# A nanobody against a Cerasicoccus STAS domain-containing protein

The target is a STAS domain-containing protein from Cerasicoccus.

Target sequence: MSTEHFTVQDLENGRLILLQGQLHAAACGSMNDDLLAVCEETDGPVTFDLGGVSFVASSFLRTVLTVNRAKARDAGFAIINVQPEVKKVFKMAGLWDALGMSKTN

Starting nanobody, numbered sequentially along the chain: QVQLQESGGGLVQAGGSLRLSCAASGSSISDGITGWYRQAPGKQREFVAISWDGLELYAGSVKGRFTISRDNAKNTVYLQMNSLEPEDTAVYYCNVFLDMEAYWGQGTQVTVSA

Backbone model:
């Protein structure tokens, strides 16, 4: 599945979701339901690659938390390639530590 | 603009309970990501609990013992801490992330004696 803001790659175990662009409130409004559906239908671990993402709004952070709640205990959830400006937003919201992002970045 | 004021800290014996409160003023925090963090002497600040959109996430060390909750009518976030251990001794900070801004309280000391 591909949208303006993300591409899904099937892995041997799980999925890699490559996100891109500036994830402002409008982008999140158009993307988040599809993104959540892809994560929900994935049986294995999900990885978000934020290497193409230069900005995130708070609604994206809530979506990340929702995916983490669903996936992290059993199948697994990881976030990789976070750009410095986006890292600052995760740290401001307190999520860098809460999501264990230093382990994968 | 959100201002946060924490209360409920103090000295408690191991096995005891405390309830922390974080009163917010300025704006409603109902749409915010709210959380509790703590910092023990000589350590970095660590995640304790986060609440968003009716969901919750806890650090492994406090799961089953601590409960985050929110009363939107009072614009207040709570942390119920049960079965306290000396290792829970820290300054506890309330955090709200709202409209791309982070707000922090000044912290409240919790001391758990053996």
């Amino acid at each position: 599945m591909s949208t303006e803001h993300f591409t899904v790659q099937d892995l041997e175990n799980g999925r890699l979701i490559l996100l891109q662009g500036q994830l402002h409130a409008a982008a999140c409004g158009s993307m988040n339901d599809d993104l959540l559906a892809v994560c929900e239908e994935t049986d294995g671990p999900v990885t978000f690659d934020l290497g193409g993402v230069s900005f995130v709004a708070s609604s994206f952070l809530r979506t990340v938390l929702t995916v983490n709640r669903a996936k992290a205990r059993d199948a697994g959830f990881a976030i990789i390639n976070v750009q410095p400006e986006v890292k600052k937003v995760f740290k401001m919201a307190g999520l860098w530590d809460a999501l264990g992002m230093s382990k994968t970045n | 603009q959100v201002q946060l004021q924490e209360s409920g800290g103090g000295l408690v014996q191991a096995g005891g309970s405390l309830r922390l409160s974080c009163a917010a003023s300025g704006s409603s925090i109902s749409d915010g990501i709210t959380g509790w963090y703590r910092q023990a002497p000589g350590k970095q600040r660590e995640f304790v609990a986060i609440s968003w959109d009716g969901l919750e996430l806890y650090a492994g060390s406090v799961k089953g013992r601590f409960t985050i909750s929110r009363d939107n009518a009072k614009n207040t976030v709570y942390l119920q801490m049960n079965s306290l251990e000396p290792e829970d001794t820290a300054v506890y900070y309330c955090n709200v992330f709202l409209d791309m801004e982070a707000y922090w309280g000044q912290g409240t000391q919790v001391t758990v004696s053996a």

All structures and effects described here come from computation, and none has been measured by experiment.

## CDR3 and the edges of the site

Step 1 makes L57P/E101D, in the binder's CDR2 and CDR3. Put simply, the pair is predicted to make the binder stick much less tightly, so the starting sequence remains the working design. Beforehand, binder L57 only grazes target N68 and L99, and binder E101 grazes target M92. Afterwards, the binder cannot be placed reliably on the target. Such light contacts hardly explain so large a loss. Proline restricts the backbone and removes an amide hydrogen, so it may distort CDR2, but its effect cannot be separated from that of E101D.

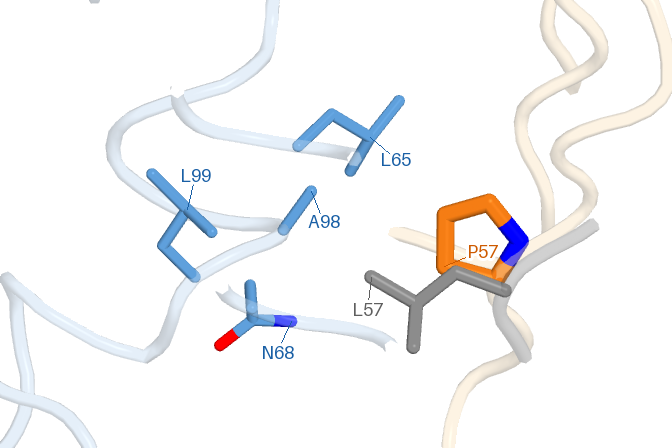
L57P beside target L65, N68, A98 and L99, with the old side chain in gray, the new one in orange and target residues in blue. In every panel, a dashed line is a polar contact in that particular model; some don't hold up in repeat predictions, and the text doesn't count them.

Step 2 makes G32A/M100G, in CDR1 and CDR3. Assuming the binder acquires both, the complex is expected to be about as stable as before, and neither is kept. Binder position 32 has no lasting contact as glycine or alanine. Binder M100 lies against target F55, A57, S58 and V89, whereas G100 makes a backbone hydrogen bond to S58. Binder I33 also gains contact with target L61, so the new interactions may offset the lost methionine packing.

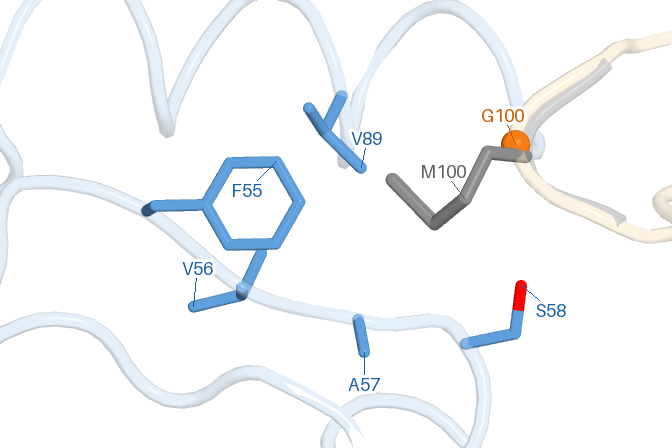
M100G with target F55, V56, A57, S58 and V89.

Step 3 makes A102I in CDR3. This variant's predicted affinity sinks far below that of the working design, and alanine stays. Binder A102 rests against target M92, while the isoleucine variant has no convincing bound arrangement. Both side chains are nonpolar, which suggests a problem of shape: a methyl group fits here, and a larger, branched group may not.

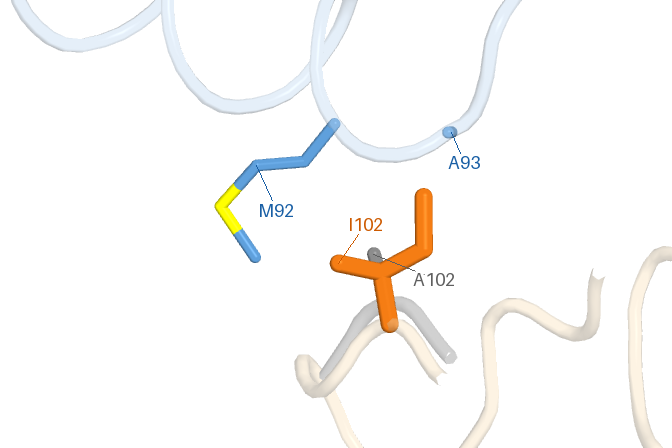
A102I next to target M92 and A93.

## CDR2 and the target helices

Step 4 makes L57K. Swapping in lysine should, by the computation, leave an about equally good binder, and the working design keeps leucine. Where binder L57 skims target N68 and L99, K57 lies against target A98 and L99, plausibly using the hydrocarbon part of its chain. Binder I50 also reaches A98. In exchange, binder I33 loses its packing with target R62, binder Y37 its packing with target G94, and binder W52 its hydrogen bond to target T66. The gains and losses appear to cancel.

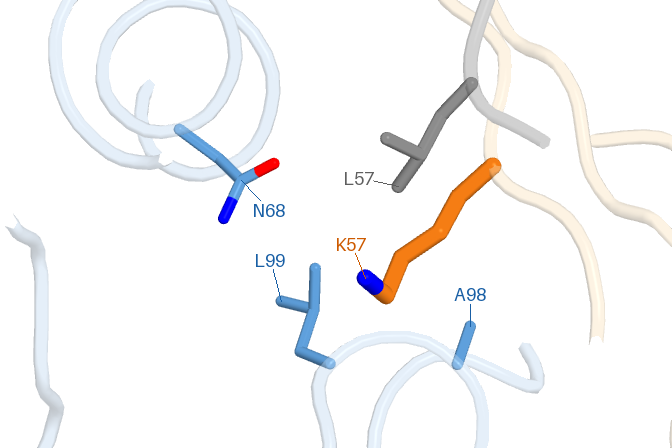
L57K with target N68, A98 and L99.

Step 5 makes W52M in CDR2. Put simply, it is predicted to make the binder stick more tightly, and it enters the working design. Binder W52 covers target R62, L65, T66 and R69 along one helix face and hydrogen bonds to T66. M52 touches only R62 and L65.

The neighbours change too. Binder I33 moves from target R62 and L65 to L61 and L95, binder I50 meets target G94, and binder D31 loses its backbone hydrogen bond to target R62. A reasonable inference is that replacing a broad, rigid ring with a flexible chain lets the binder settle against the target's leucines. A residue can lose contacts of its own while the interface as a whole improves.

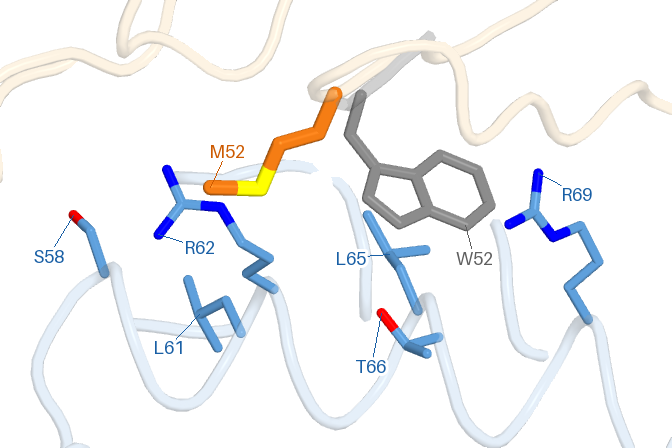
W52M facing target S58, L61, R62, L65, T66 and R69.

## Binder position 97 and the neighbouring loops

Step 6 makes M52W/F97S, in CDR2 and CDR3. Assuming the binder acquires both, the modelled complex will be far less stable, so the pair is dropped. In the working design, binder M52 touches target R62 and L65, and binder F97 sits on a nonpolar patch formed by target L61, M92 and A93. The variant gives no dependable bound structure. Small, polar serine seems a poor match for that patch, but this step also undoes W52M, so the loss cannot be assigned to F97S alone.

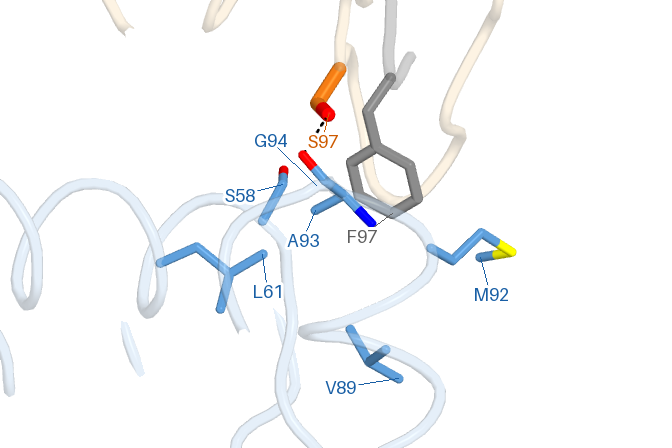
F97S among target S58, L61, V89, M92, A93 and G94.

Step 7 makes F97G by itself. The variant's computed affinity falls far below that of the working design, and F97 is retained. Glycine leaves no side chain to cover target L61, M92 and A93, and the binder's placement becomes uncertain. This single mutation isolates the position. The likely cause is lost hydrophobic burial, perhaps together with a more mobile CDR3.

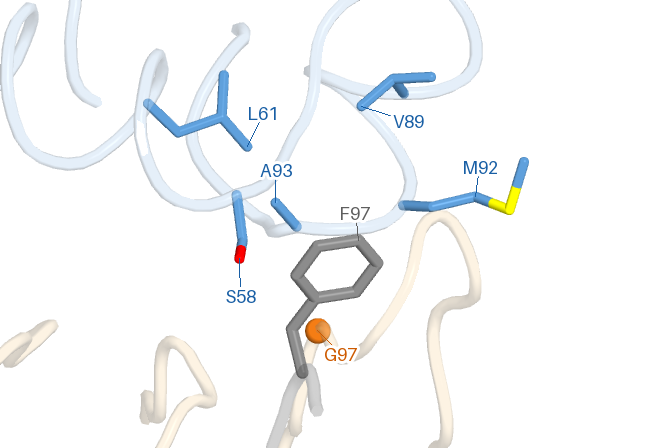
F97G with target S58, L61, V89, M92 and A93.

Step 8 makes D31S in CDR1. Swapping in serine is predicted to leave binding about as strong, and D31 stays. Binder D31 only brushes target R62, and S31 makes no persistent contact. Elsewhere, binder K63 comes near the similarly charged target R73, and binder I33 loses touch with target L95, at no evident net cost. The acidic side chain at position 31 apparently contributes little, even with an arginine in the vicinity.

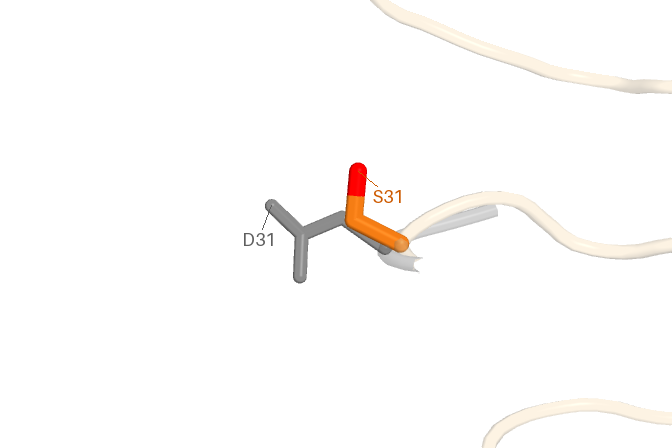
D31S, with no target residue near enough to be drawn.

Step 9 makes I50Y/F97I, in CDR2 and CDR3. Put simply, the binder is expected to hold the target far less tightly, and neither mutation is carried forward. Binder I50 touches target G94, next to the patch under binder F97, but the variant yields no trustworthy complex to compare. Tyrosine might crowd the target backbone, and isoleucine might cover the patch less well than a flat ring. Either or both could be responsible.

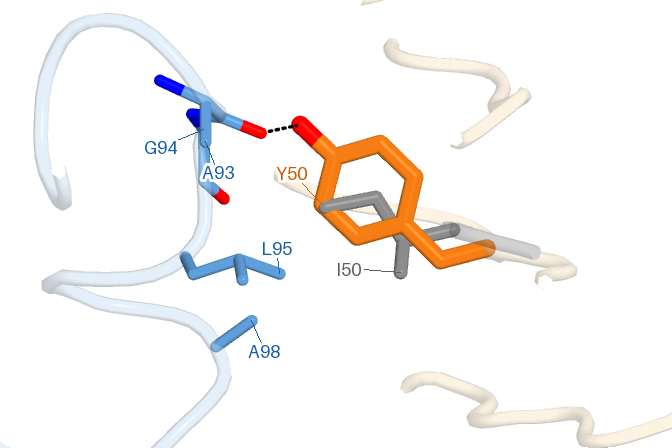
I50Y near target A93, G94, L95 and A98.

Step 10 makes F97V. If the binder acquires it, the complex is predicted to be much less stable, so the working design is unchanged. The phenylalanine's fit against target L61, M92 and A93 gives way to a poorly defined binding mode. Valine is hydrophobic but short and branched near the backbone, which suggests that this position needs reach and shape as well as nonpolar character.

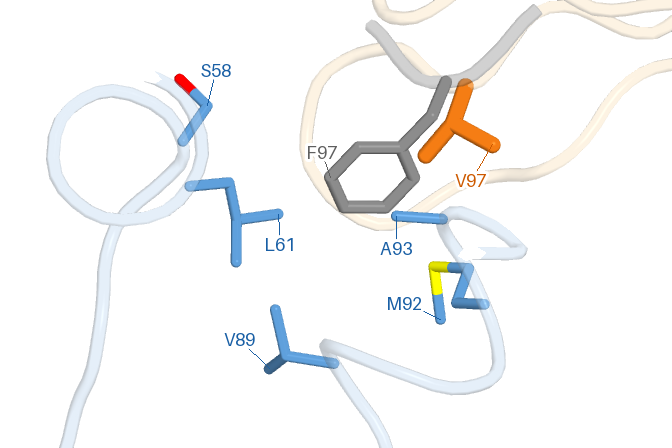
F97V opposite target S58, L61, V89, M92 and A93.

## Binder position 55 on the helix face

Step 11 makes L55G in CDR2. The variant's modelled affinity drops far below that of the working design, and the mutation is set aside. Binder L55 lies across target L65, T66 and R69, where it can meet another leucine and the nonpolar parts of threonine and arginine. With glycine, no clear docking emerges, probably because that packing surface is gone.

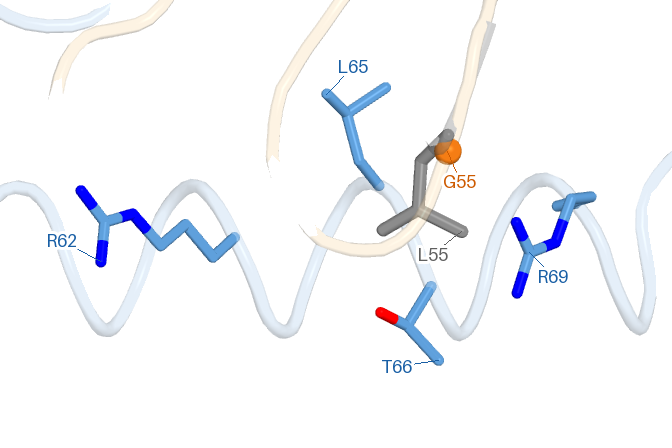
L55G beside target R62, L65, T66 and R69.

Step 12 makes L55T. Swapping in threonine is expected to leave a much weaker binder, so leucine remains. Binder T55 still touches target L65 and R69 but no longer T66, and binder I33 loses target L95. New backbone hydrogen bonds join binder D31 to target R62 and binder G54 to target R69, yet they do not compensate. Taken with L55G, this suggests that the position depends on leucine's nonpolar bulk.

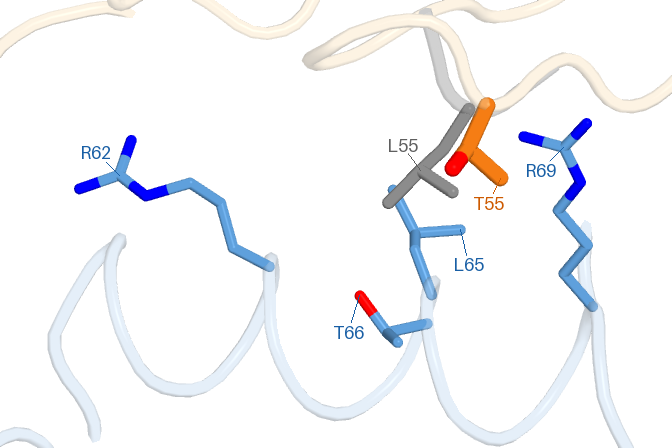
L55T with target R62, L65, T66 and R69.

## The surface around target A93 and G94

Step 13 makes D31G/F97W, in CDR1 and CDR3. Put simply, the pair is predicted to loosen binding greatly, and it is not kept. Binder D31 has only a glancing contact with target R62, while binder F97 covers target L61, M92 and A93. The variant cannot be positioned with confidence. Tryptophan may be too large for the patch, and the tolerance of D31S points suspicion that way. However, glycine could alter CDR1 in ways serine does not, so the cause remains open.

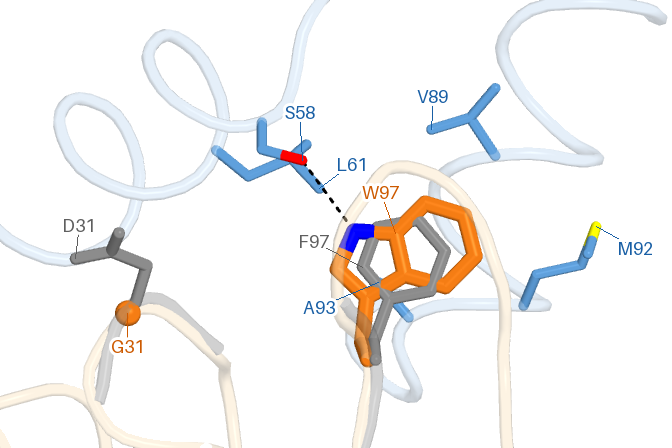
D31G/F97W with target S58, L61, V89, M92 and A93.

Step 14 makes I33V/I50L, in CDR1 and CDR2. Assuming the binder acquires both, the computed complex will be more stable, and both join the working design. Binder I33 contacts target L61 and L95, whereas the shorter V33 only skims A93 and L95. Binder I50 touches just target G94, whereas L50 reaches L65, G94, L95 and A98. New packing also appears between binder M52 and target L61, binder D53 and target R62, and binder F97 and target V89.

Leucine has the same size as isoleucine but branches farther from the backbone. That shape, with a smaller side chain at position 33, may let the nonpolar surfaces mesh more closely. Neither mutation is tested alone, so the credit belongs to the pair.

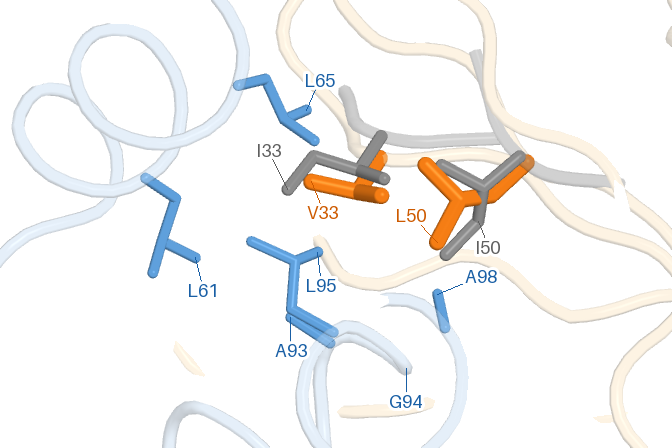
I33V/I50L with target L61, L65, A93, G94, L95 and A98.

## CDR2 beside target R62 and A98

Step 15 makes D53Q. The variant's predicted affinity sinks below that of the working design, and aspartate stays. Binder D53 lies against target R62 and forms a salt bridge with it. Q53 remains in contact and hydrogen bonds to R62 through both backbone and side chain, but carries no charge. Binder L55 gains contact with R62, while binder L50 loses target A98. Neutral hydrogen bonds seem not to replace the charge pair, although the altered packing may contribute.

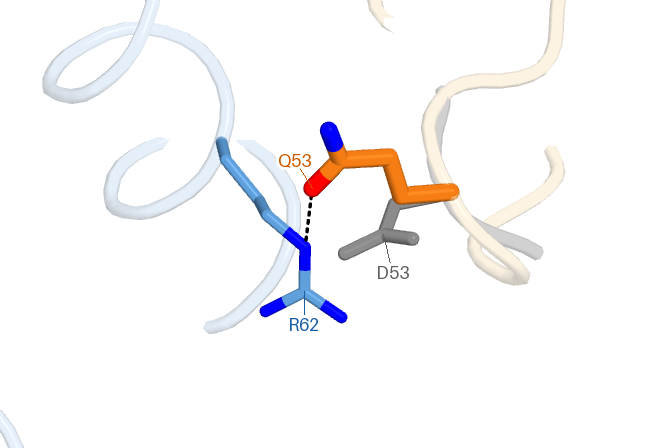
D53Q next to target R62.

Step 16 makes L57V. Swapping in valine is predicted to leave a stronger binder, and it becomes part of the working design. Going into this step, binder L57 rests on target A98 and L99, while V57 retains only A98. The contacts do not explain the gain. Valine favors extended backbone conformations and might steady this stretch of the nanobody, but that is conjecture.

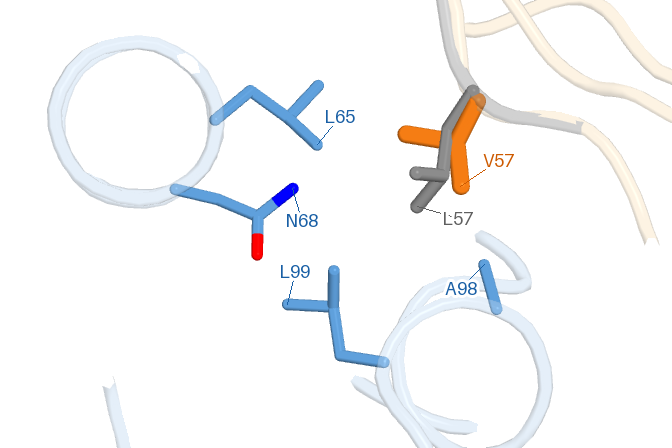
L57V with target L65, N68, A98 and L99.

## The interface as a whole

The best design carries I33V/I50L/W52M/L57V. It is predicted to bind far better than the starting nanobody, and its interface is modelled with confidence.

Final sequence: QVQLQESGGGLVQAGGSLRLSCAASGSSISDGVTGWYRQAPGKQREFVALSMDGLEVYAGSVKGRFTISRDNAKNTVYLQMNSLEPEDTAVYYCNVFLDMEAYWGQGTQVTVSA

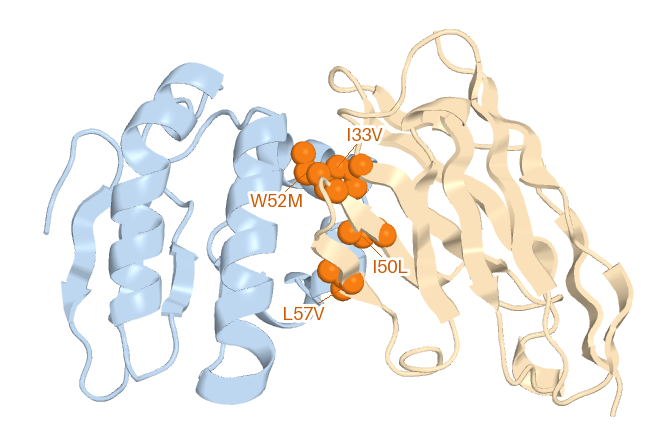
The whole final complex, with the target in pale blue, the binder in pale orange and the side chains that differ from the start as orange spheres.

The predictions favor a mostly nonpolar binding surface closely fitted to the target's helices. In CDR3, they favor phenylalanine at binder position 97, covering target L61, V89, M92 and A93, and a small alanine at binder position 102 against target M92. Binder M100 reaches target F55 and V89 but appears more forgiving, as does binder position 31 in CDR1.

In CDR2, they favor medium-sized hydrophobic side chains. Binder L50, paired with V33, spans target L65, G94, L95 and A98. Binder M52 runs along target S58, L61, R62 and L65, and binder L55 covers target L65, T66 and R69. The binder's compact V57 and framework F47 both meet target A98, while a negative charge at binder position 53 complements target R62.

The predictions argue against replacing binder F97, shrinking L55, enlarging A102 or neutralizing D53, and they cast doubt on proline at position 57, though it is tried only in a pair. On this target they favor well-fitted hydrophobic packing and the salt bridge over additional hydrogen bonds.